Designing a minibinder against a LexA repressor DNA-binding domain

The target is a LexA repressor DNA-binding domain-containing protein from Massilia.

Target sequence: MNAFQHFAAQHAALHARHVLDEPARRAGRRPPSDIERKTFEHVRAHGGRTVAEIANALGVKSPELYAPLQRLKTLGHIKPNGTSGAITWRAA

Starting binder sequence: MIFPRMRRYIRRARREGRISRRTARQFRRIVRRVERRARRAGLTDEQAAEQSMDLFLAVSTDVDESTFRTFAEIVREAA

Predicted complex (target, then binder):
Amino acid sequence: MNAFQHFAAQHAALHARHVLDEPARRAGRRPPSDIERKTFEHVRAHGGRTVAEIANALGVKSPELYAPLQRLKTLGHIKPNGTSGAITWRAA
Amino acid sequence: MIFPRMRRYIRRARREGRISRRTARQFRRIVRRVERRARRAGLTDEQAAEQSMDLFLAVSTDVDESTFRTFAEIVREAA
């Protein structure tokens, strides 16, 4: 990973901390898991991907993402596409 | 084709005691919503089978993690 990619990854992580970690802490909810955080960072950076594409990019199997994606959706951080075709995910 | 199989596998899971009557009712509601979304999206039966869990994620609300995993197991068995 070159210096520019490292900087971009740090920016994504700081944003996820502000959007996920801090609000959960203030509300007394459980903190986001590592996989929930990485999933949010990925969907924010690469909108329009299916669960299989996200899983492949994160090096996990699709079933590992079902609960994380549902929680992120319920909290209003991601949403599925509203049109026909394959279901893809984007930041809300 | 996939949705009748899902309903059959849900009934089997309830009969075998893997899920409660309440959970089976919840899963049947989810299958109806998944089927409706697939039809509105114009998906073929093959596309709907391939995307069943994606459709579930798109239509479900307030389903706890263990319930979600159990549904995923049943869908996989039905596929």

Every structure and binding effect described here is a computer prediction, and none was measured.

Step 1. Does changing the binder's Ala72 to Met leave binding unchanged? Prediction: no, binding goes up. Ala72, in helix 4, has no lasting contact, whereas methionine packs against the target's Tyr66, probably helping to bury its ring. The binder's Asp54 also gains a hydrogen bond to Tyr66. Its Glu65 leaves the target's Ala67 for a salt bridge with Arg30, though this brings it near the like-charged Glu36. Met72 is kept.

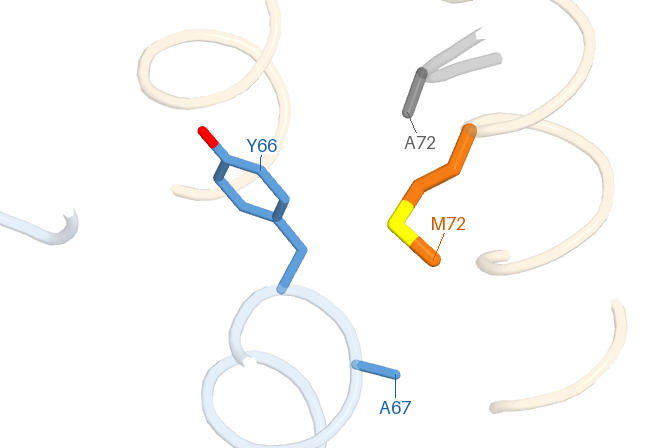
Ala72 to Met beside Tyr66 and Ala67, with the old side chain in gray, the new one in orange and target residues in blue. Each close-up shows one of several predicted models, with close polar atoms joined by dashes; the text goes by what most predictions agree on, which may be fewer bonds.

Step 2. Would changing Leu57 to Trp hurt the binder's grip? Prediction: yes, it would weaken binding greatly. Leu57, in helix 3, nestles among the target's Tyr66, Leu69, Gln70 and Trp89, while its backbone hydrogen-bonds to Lys73. The variant yields no reliable model of the complex, perhaps because tryptophan is too bulky for this pocket. Leu57 stays.

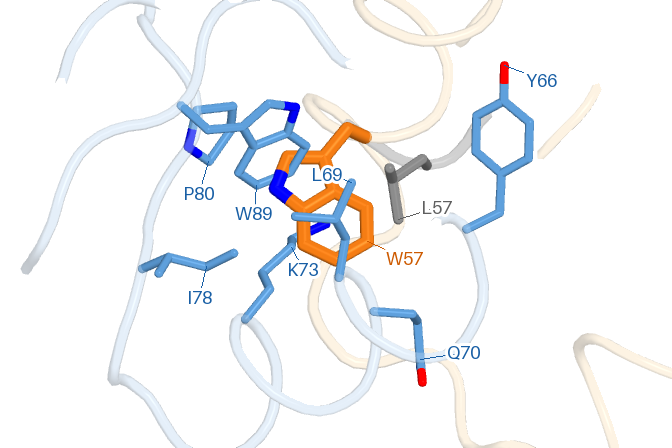
Leu57 to Trp, overlaid on the earlier pose, near the target's Tyr66, Leu69, Gln70 and Trp89.

Step 3. Is the binder worse after Leu57 to Met than the best design so far? Prediction: yes, it binds far worse. Again no dependable pose emerges. Methionine is hydrophobic and close to leucine in size, so the pocket seems to need leucine's branched shape as well. The change is dropped.

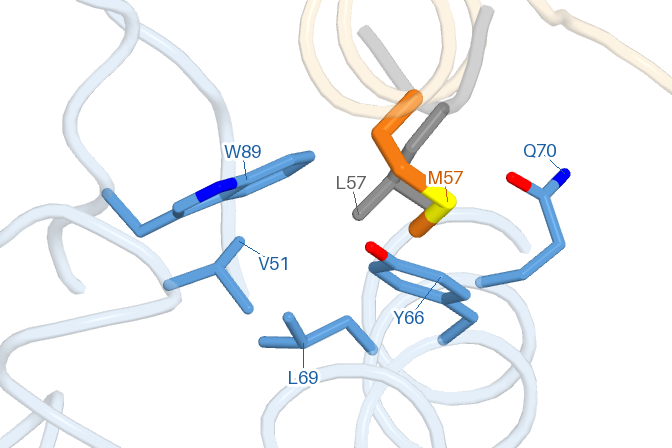
Leu57 to Met among the target's Val51, Tyr66, Leu69, Gln70 and Trp89.

Step 4. Where does a variant with Arg37 to Ser and Asp54 to Trp land relative to the best design so far? Prediction: far below it. Arg37, in helix 2, begins with a hydrogen bond to the target's backbone. Asp54, in helix 3, lies against the target's Val51 and Ile87 and bonds to Tyr66. Serine may be too short and tryptophan too large, but the variant's placement is uncertain and the effects cannot be separated. Neither is kept.

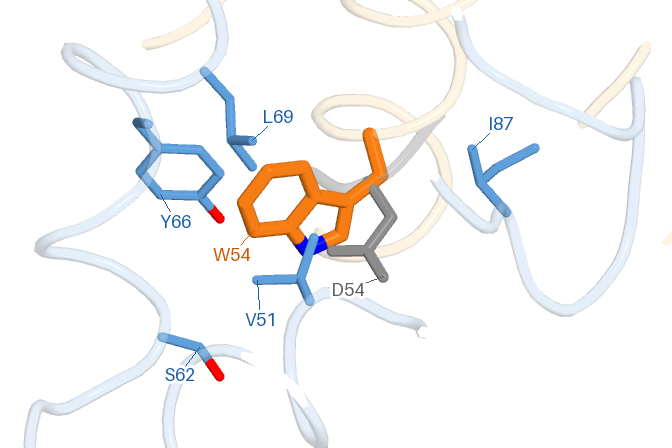
Asp54 to Trp with the target's Val51, Tyr66, Leu69 and Ile87.

Step 5. What does Asp54 to Tyr do to binding? Prediction: it impairs binding severely. With no trustworthy pose, the new contacts are unknown. An aromatic ring probably cannot fit where the small aspartate sits, by the target's Val51, Tyr66 and Ile87. Such crowding could also account for step 4. Asp54 remains.

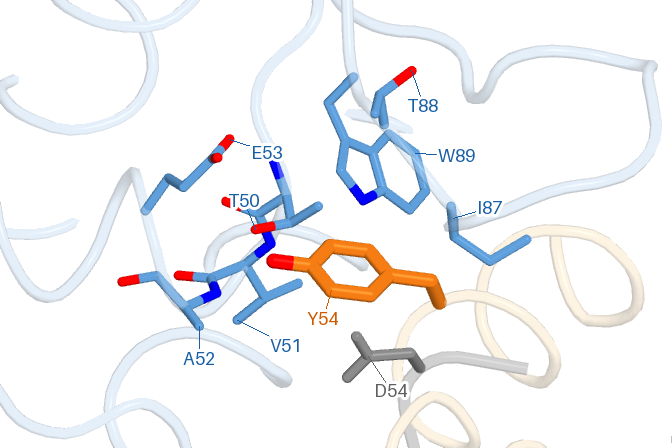
Asp54 to Tyr, overlaid on the earlier pose, near the target's Val51, Ile87 and Trp89.

Step 6. Does pairing Arg37 to Val with Leu57 to Tyr leave binding unchanged? Prediction: no, binding goes down sharply. The binder finds no convincing position on the target. Valine cannot make arginine's side-chain hydrogen bond, and tyrosine brings a large ring and a hydroxyl to leucine's pocket. Steps 2 and 3 cast suspicion on position 57, although either change could contribute. Both are discarded.

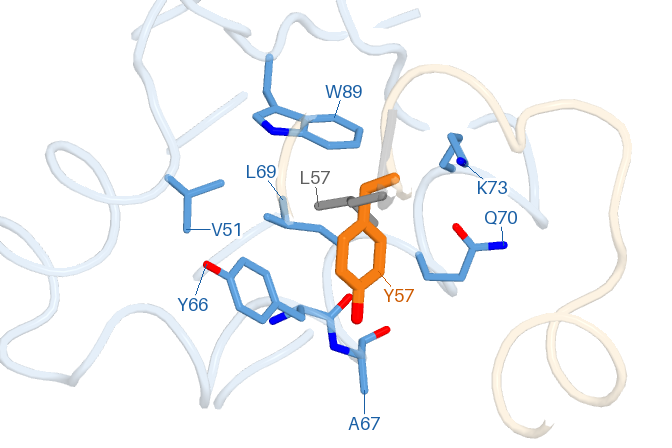
Leu57 to Tyr among the target's Tyr66, Leu69, Gln70, Lys73 and Trp89.

Step 7. Would Met53 to Trp hurt the binder's grip? Prediction: no, binding should hold about steady. Met53, in helix 3, rests on the target's Tyr66, and tryptophan keeps that contact while reaching Pro63. The binder's Ala41 gains backbone hydrogen bonds with the target's Thr83 and Gly85, and its Gln51 meets Ala86. However, its Asp54 loses the bond to Tyr66 and its Ala58 leaves Ile87. Gains and losses appear to cancel, and Met53 stays.

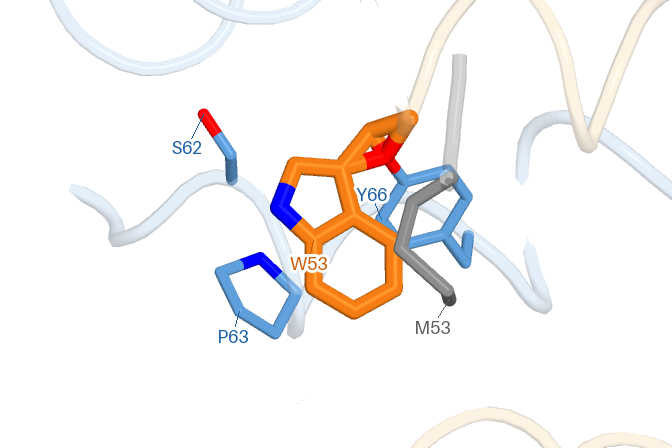
Met53 to Trp beside the target's Ser62, Pro63 and Tyr66.

Step 8. Is the binder worse after Leu57 to Met and Met72 to Thr than the best design so far? Prediction: yes, it binds far worse. Met57 still touches the target's Tyr66, Leu69 and Trp89, but loses Gln70 and the backbone bond to Lys73. The short Thr72 no longer holds against Tyr66, and the binder's Asp54 loses its bond to that residue. Step 3 suggests that Met57 alone could cause the drop, so the cost of Thr72 is unclear. Neither is retained.

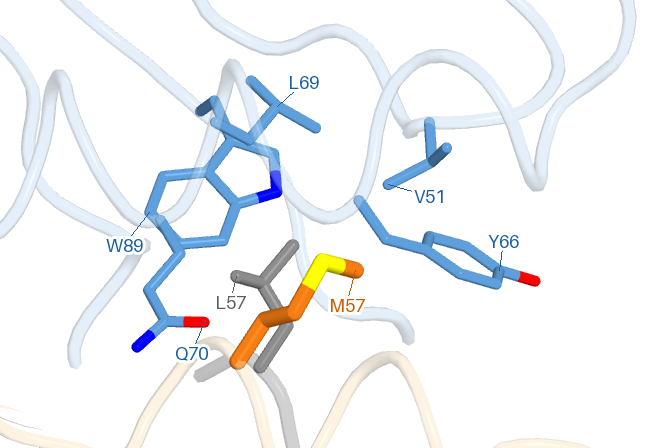
Leu57 to Met, shown with the target's Val51, Tyr66, Leu69, Gln70 and Trp89.

Step 9. Where does the Asp54 to Glu variant land relative to the best design so far? Prediction: below it. Glutamate keeps the charge and the packing on the target's Val51 and Ile87, but not the hydrogen bond to Tyr66. The binder's Leu57 also loses the target's Leu69, and its Ala58 loses a backbone bond to Lys73. One extra carbon may be enough to unsettle helix 3. Aspartate is kept.

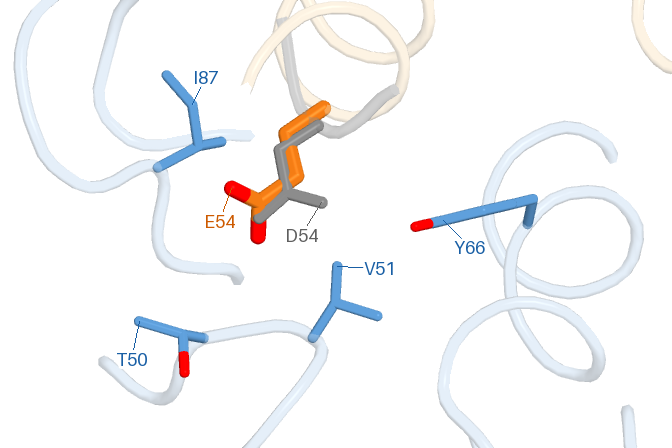
Asp54 to Glu near the target's Thr50, Val51, Tyr66 and Ile87.

Step 10. What do Thr70 to Ile and Glu73 to Arg together do to binding? Prediction: they enhance it. Neither helix 4 position has a persistent target contact before or after, so the contacts do not explain the gain. Helix stability or the shift in charge might play a part, but neither change is tested alone. Both are carried forward.

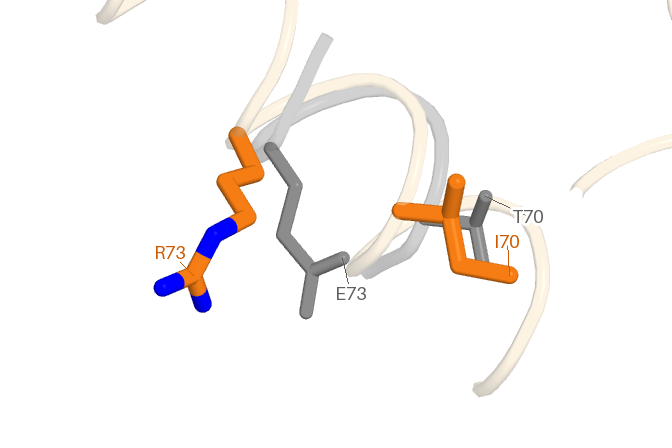
Thr70 to Ile and Glu73 to Arg, with no target residue near enough to draw.

Step 11. Does Leu55 to Tyr leave binding unchanged? Prediction: no, binding falls steeply. Leu55, in helix 3, packs against the target's Ile87, which tyrosine only grazes. The binder's Asp54 loses its bond to Tyr66, and its Glu65 parts from both Arg30 and Glu36 on the target. The flat ring probably fits Ile87 less well than leucine does, disturbing the wider interface. Leu55 stays.

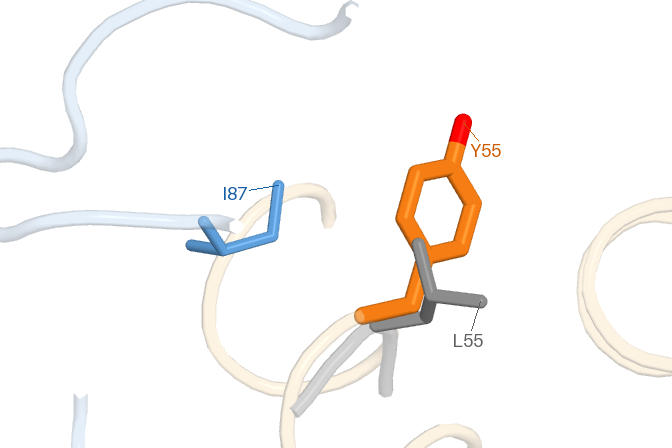
Leu55 to Tyr next to the target's Ile87.

Step 12. Would Ala58 to Arg together with Phe68 to Arg hurt the binder's grip? Prediction: yes, it would weaken binding greatly. Ala58, in helix 3, tucks against the target's Pro80 and Ile87, with a backbone bond to Lys73. Phe68, in helix 4, covers the target's Tyr66, Ala67 and Gln70. No credible pose is found for the variant. Long, charged side chains plausibly suit neither of these largely nonpolar sites, but their separate effects are unknown. Both changes are dropped.

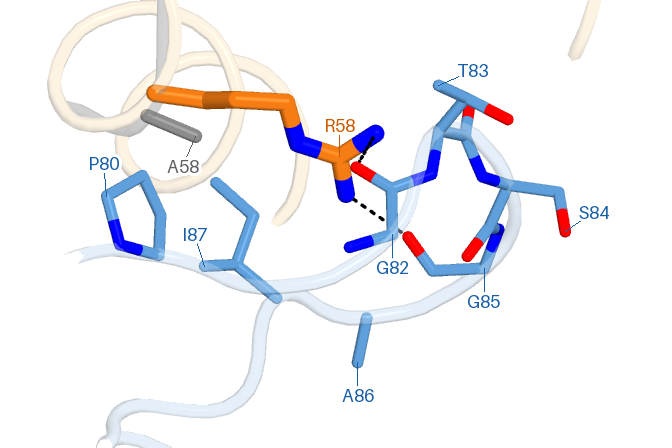
Ala58 to Arg by the target's Pro80, Ile87 and the loop between them.

Step 13. With Ile70 and Arg73 now in place, is the binder worse after Asp54 to Glu than the best design so far? Prediction: yes, it binds far worse. Glutamate keeps the target's Val51 but this time loses Ile87 as well as the Tyr66 bond. A new hydrogen bond from the binder's Ser60 to the target's Gln70 does not appear to compensate. As in step 9, the longer side chain seems a poor fit, and Asp54 remains.

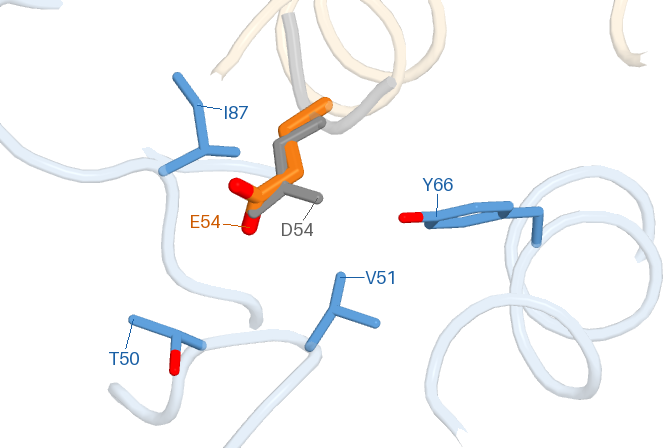
Asp54 to Glu, shown with the target's Thr50, Val51, Tyr66 and Ile87.

Step 14. Where does the Glu50 to Met variant land relative to the best design so far? Prediction: far below it. Neither side chain at this helix 3 position makes regular contact with the target, so the interface offers no explanation. Glutamate may help to stabilize the binder's own fold, and it is kept.

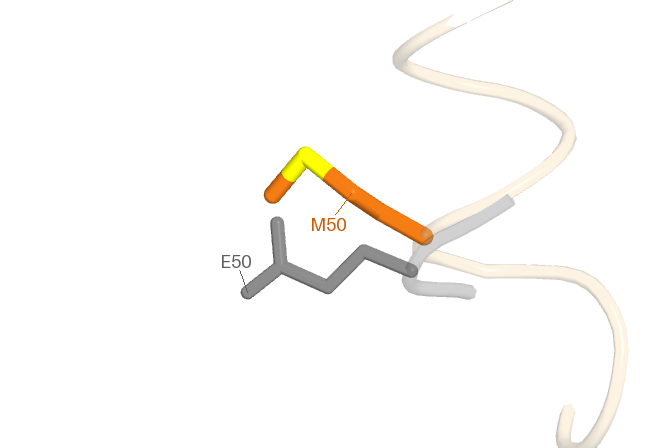
Glu50 to Met, with no target residue within drawing range.

Step 15. What does Thr44 to Ser do to binding? Prediction: it enhances binding. The change removes a methyl group in the loop before helix 3 and keeps the hydroxyl. Neither residue engages the target steadily, so any benefit is presumably indirect, perhaps through how the loop positions the helix. Ser44 is carried forward.

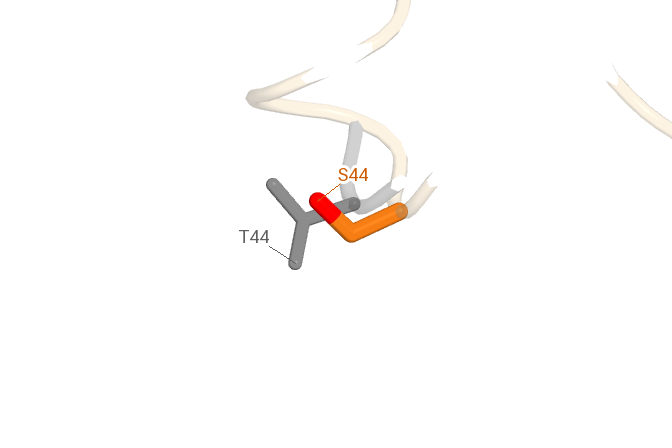
Thr44 to Ser, with no target residue close enough to show.

Step 16. Does combining Leu57 to Met with Arg76 to Gly leave binding unchanged? Prediction: no, binding drops a long way. Arg76, in helix 4, lies against the target's Pro63, and glycine removes that side chain and tends to loosen helices. The variant has no well-defined pose. Since Met57 does similar damage alone in step 3, glycine's share is unknown. Neither change is kept.

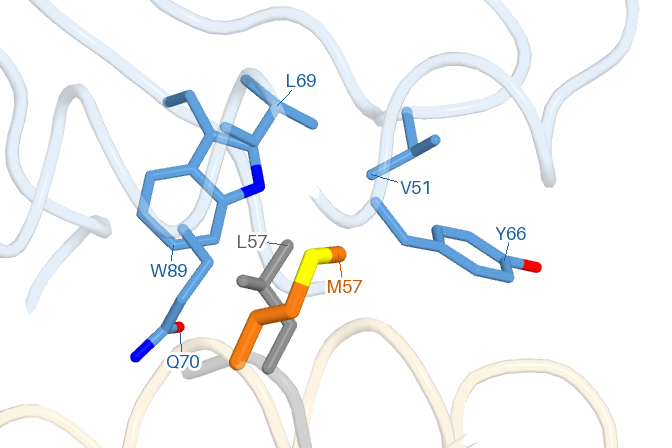
Leu57 to Met in the site lined by the target's Val51, Tyr66, Leu69, Gln70 and Trp89.

The best design overall comes from step 15 and carries Thr44 to Ser, Thr70 to Ile, Ala72 to Met and Glu73 to Arg. It is predicted to bind far better than the starting design, with a confidently modelled interface.

Final binder sequence: MIFPRMRRYIRRARREGRISRRTARQFRRIVRRVERRARRAGLSDEQAAEQSMDLFLAVSTDVDESTFRIFMRIVREAA

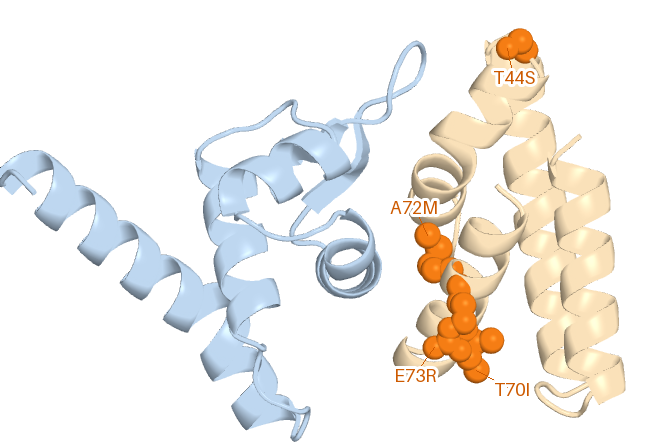
The whole final complex, with the target in pale blue, the binder in pale orange and side chains that differ from the start as orange spheres.

The predictions favor a binder whose helix 3 fits the target closely. That means leucine at 57 for the pocket formed by Tyr66, Leu69, Gln70 and Trp89, a short aspartate at 54 beside Val51 and Tyr66, and leucine at 55 against Ile87. A small Ala58 also appears to suit Pro80 and Ile87. They favor surrounding the target's Tyr66 with hydrophobic side chains: methionine or tryptophan at 53, methionine at 72 and probably phenylalanine at 68.

In the final model, the binder's backbone at 57, 58 and 60 bonds to the target's Lys73, and at 63 to Gln70. The binder's Arg37 reaches the backbone of Gly82, its Glu65 pairs with Arg30, and its Arg69 and Arg76 rest on Ala67 and Pro63, though none of these is tested alone. Away from the interface, the predictions favor Ser44, Glu50 and the Ile70 and Arg73 pair. They argue against longer or aromatic side chains at 54, tyrosine at 55, methionine or an aromatic ring at 57, and arginines placed together at 58 and 68.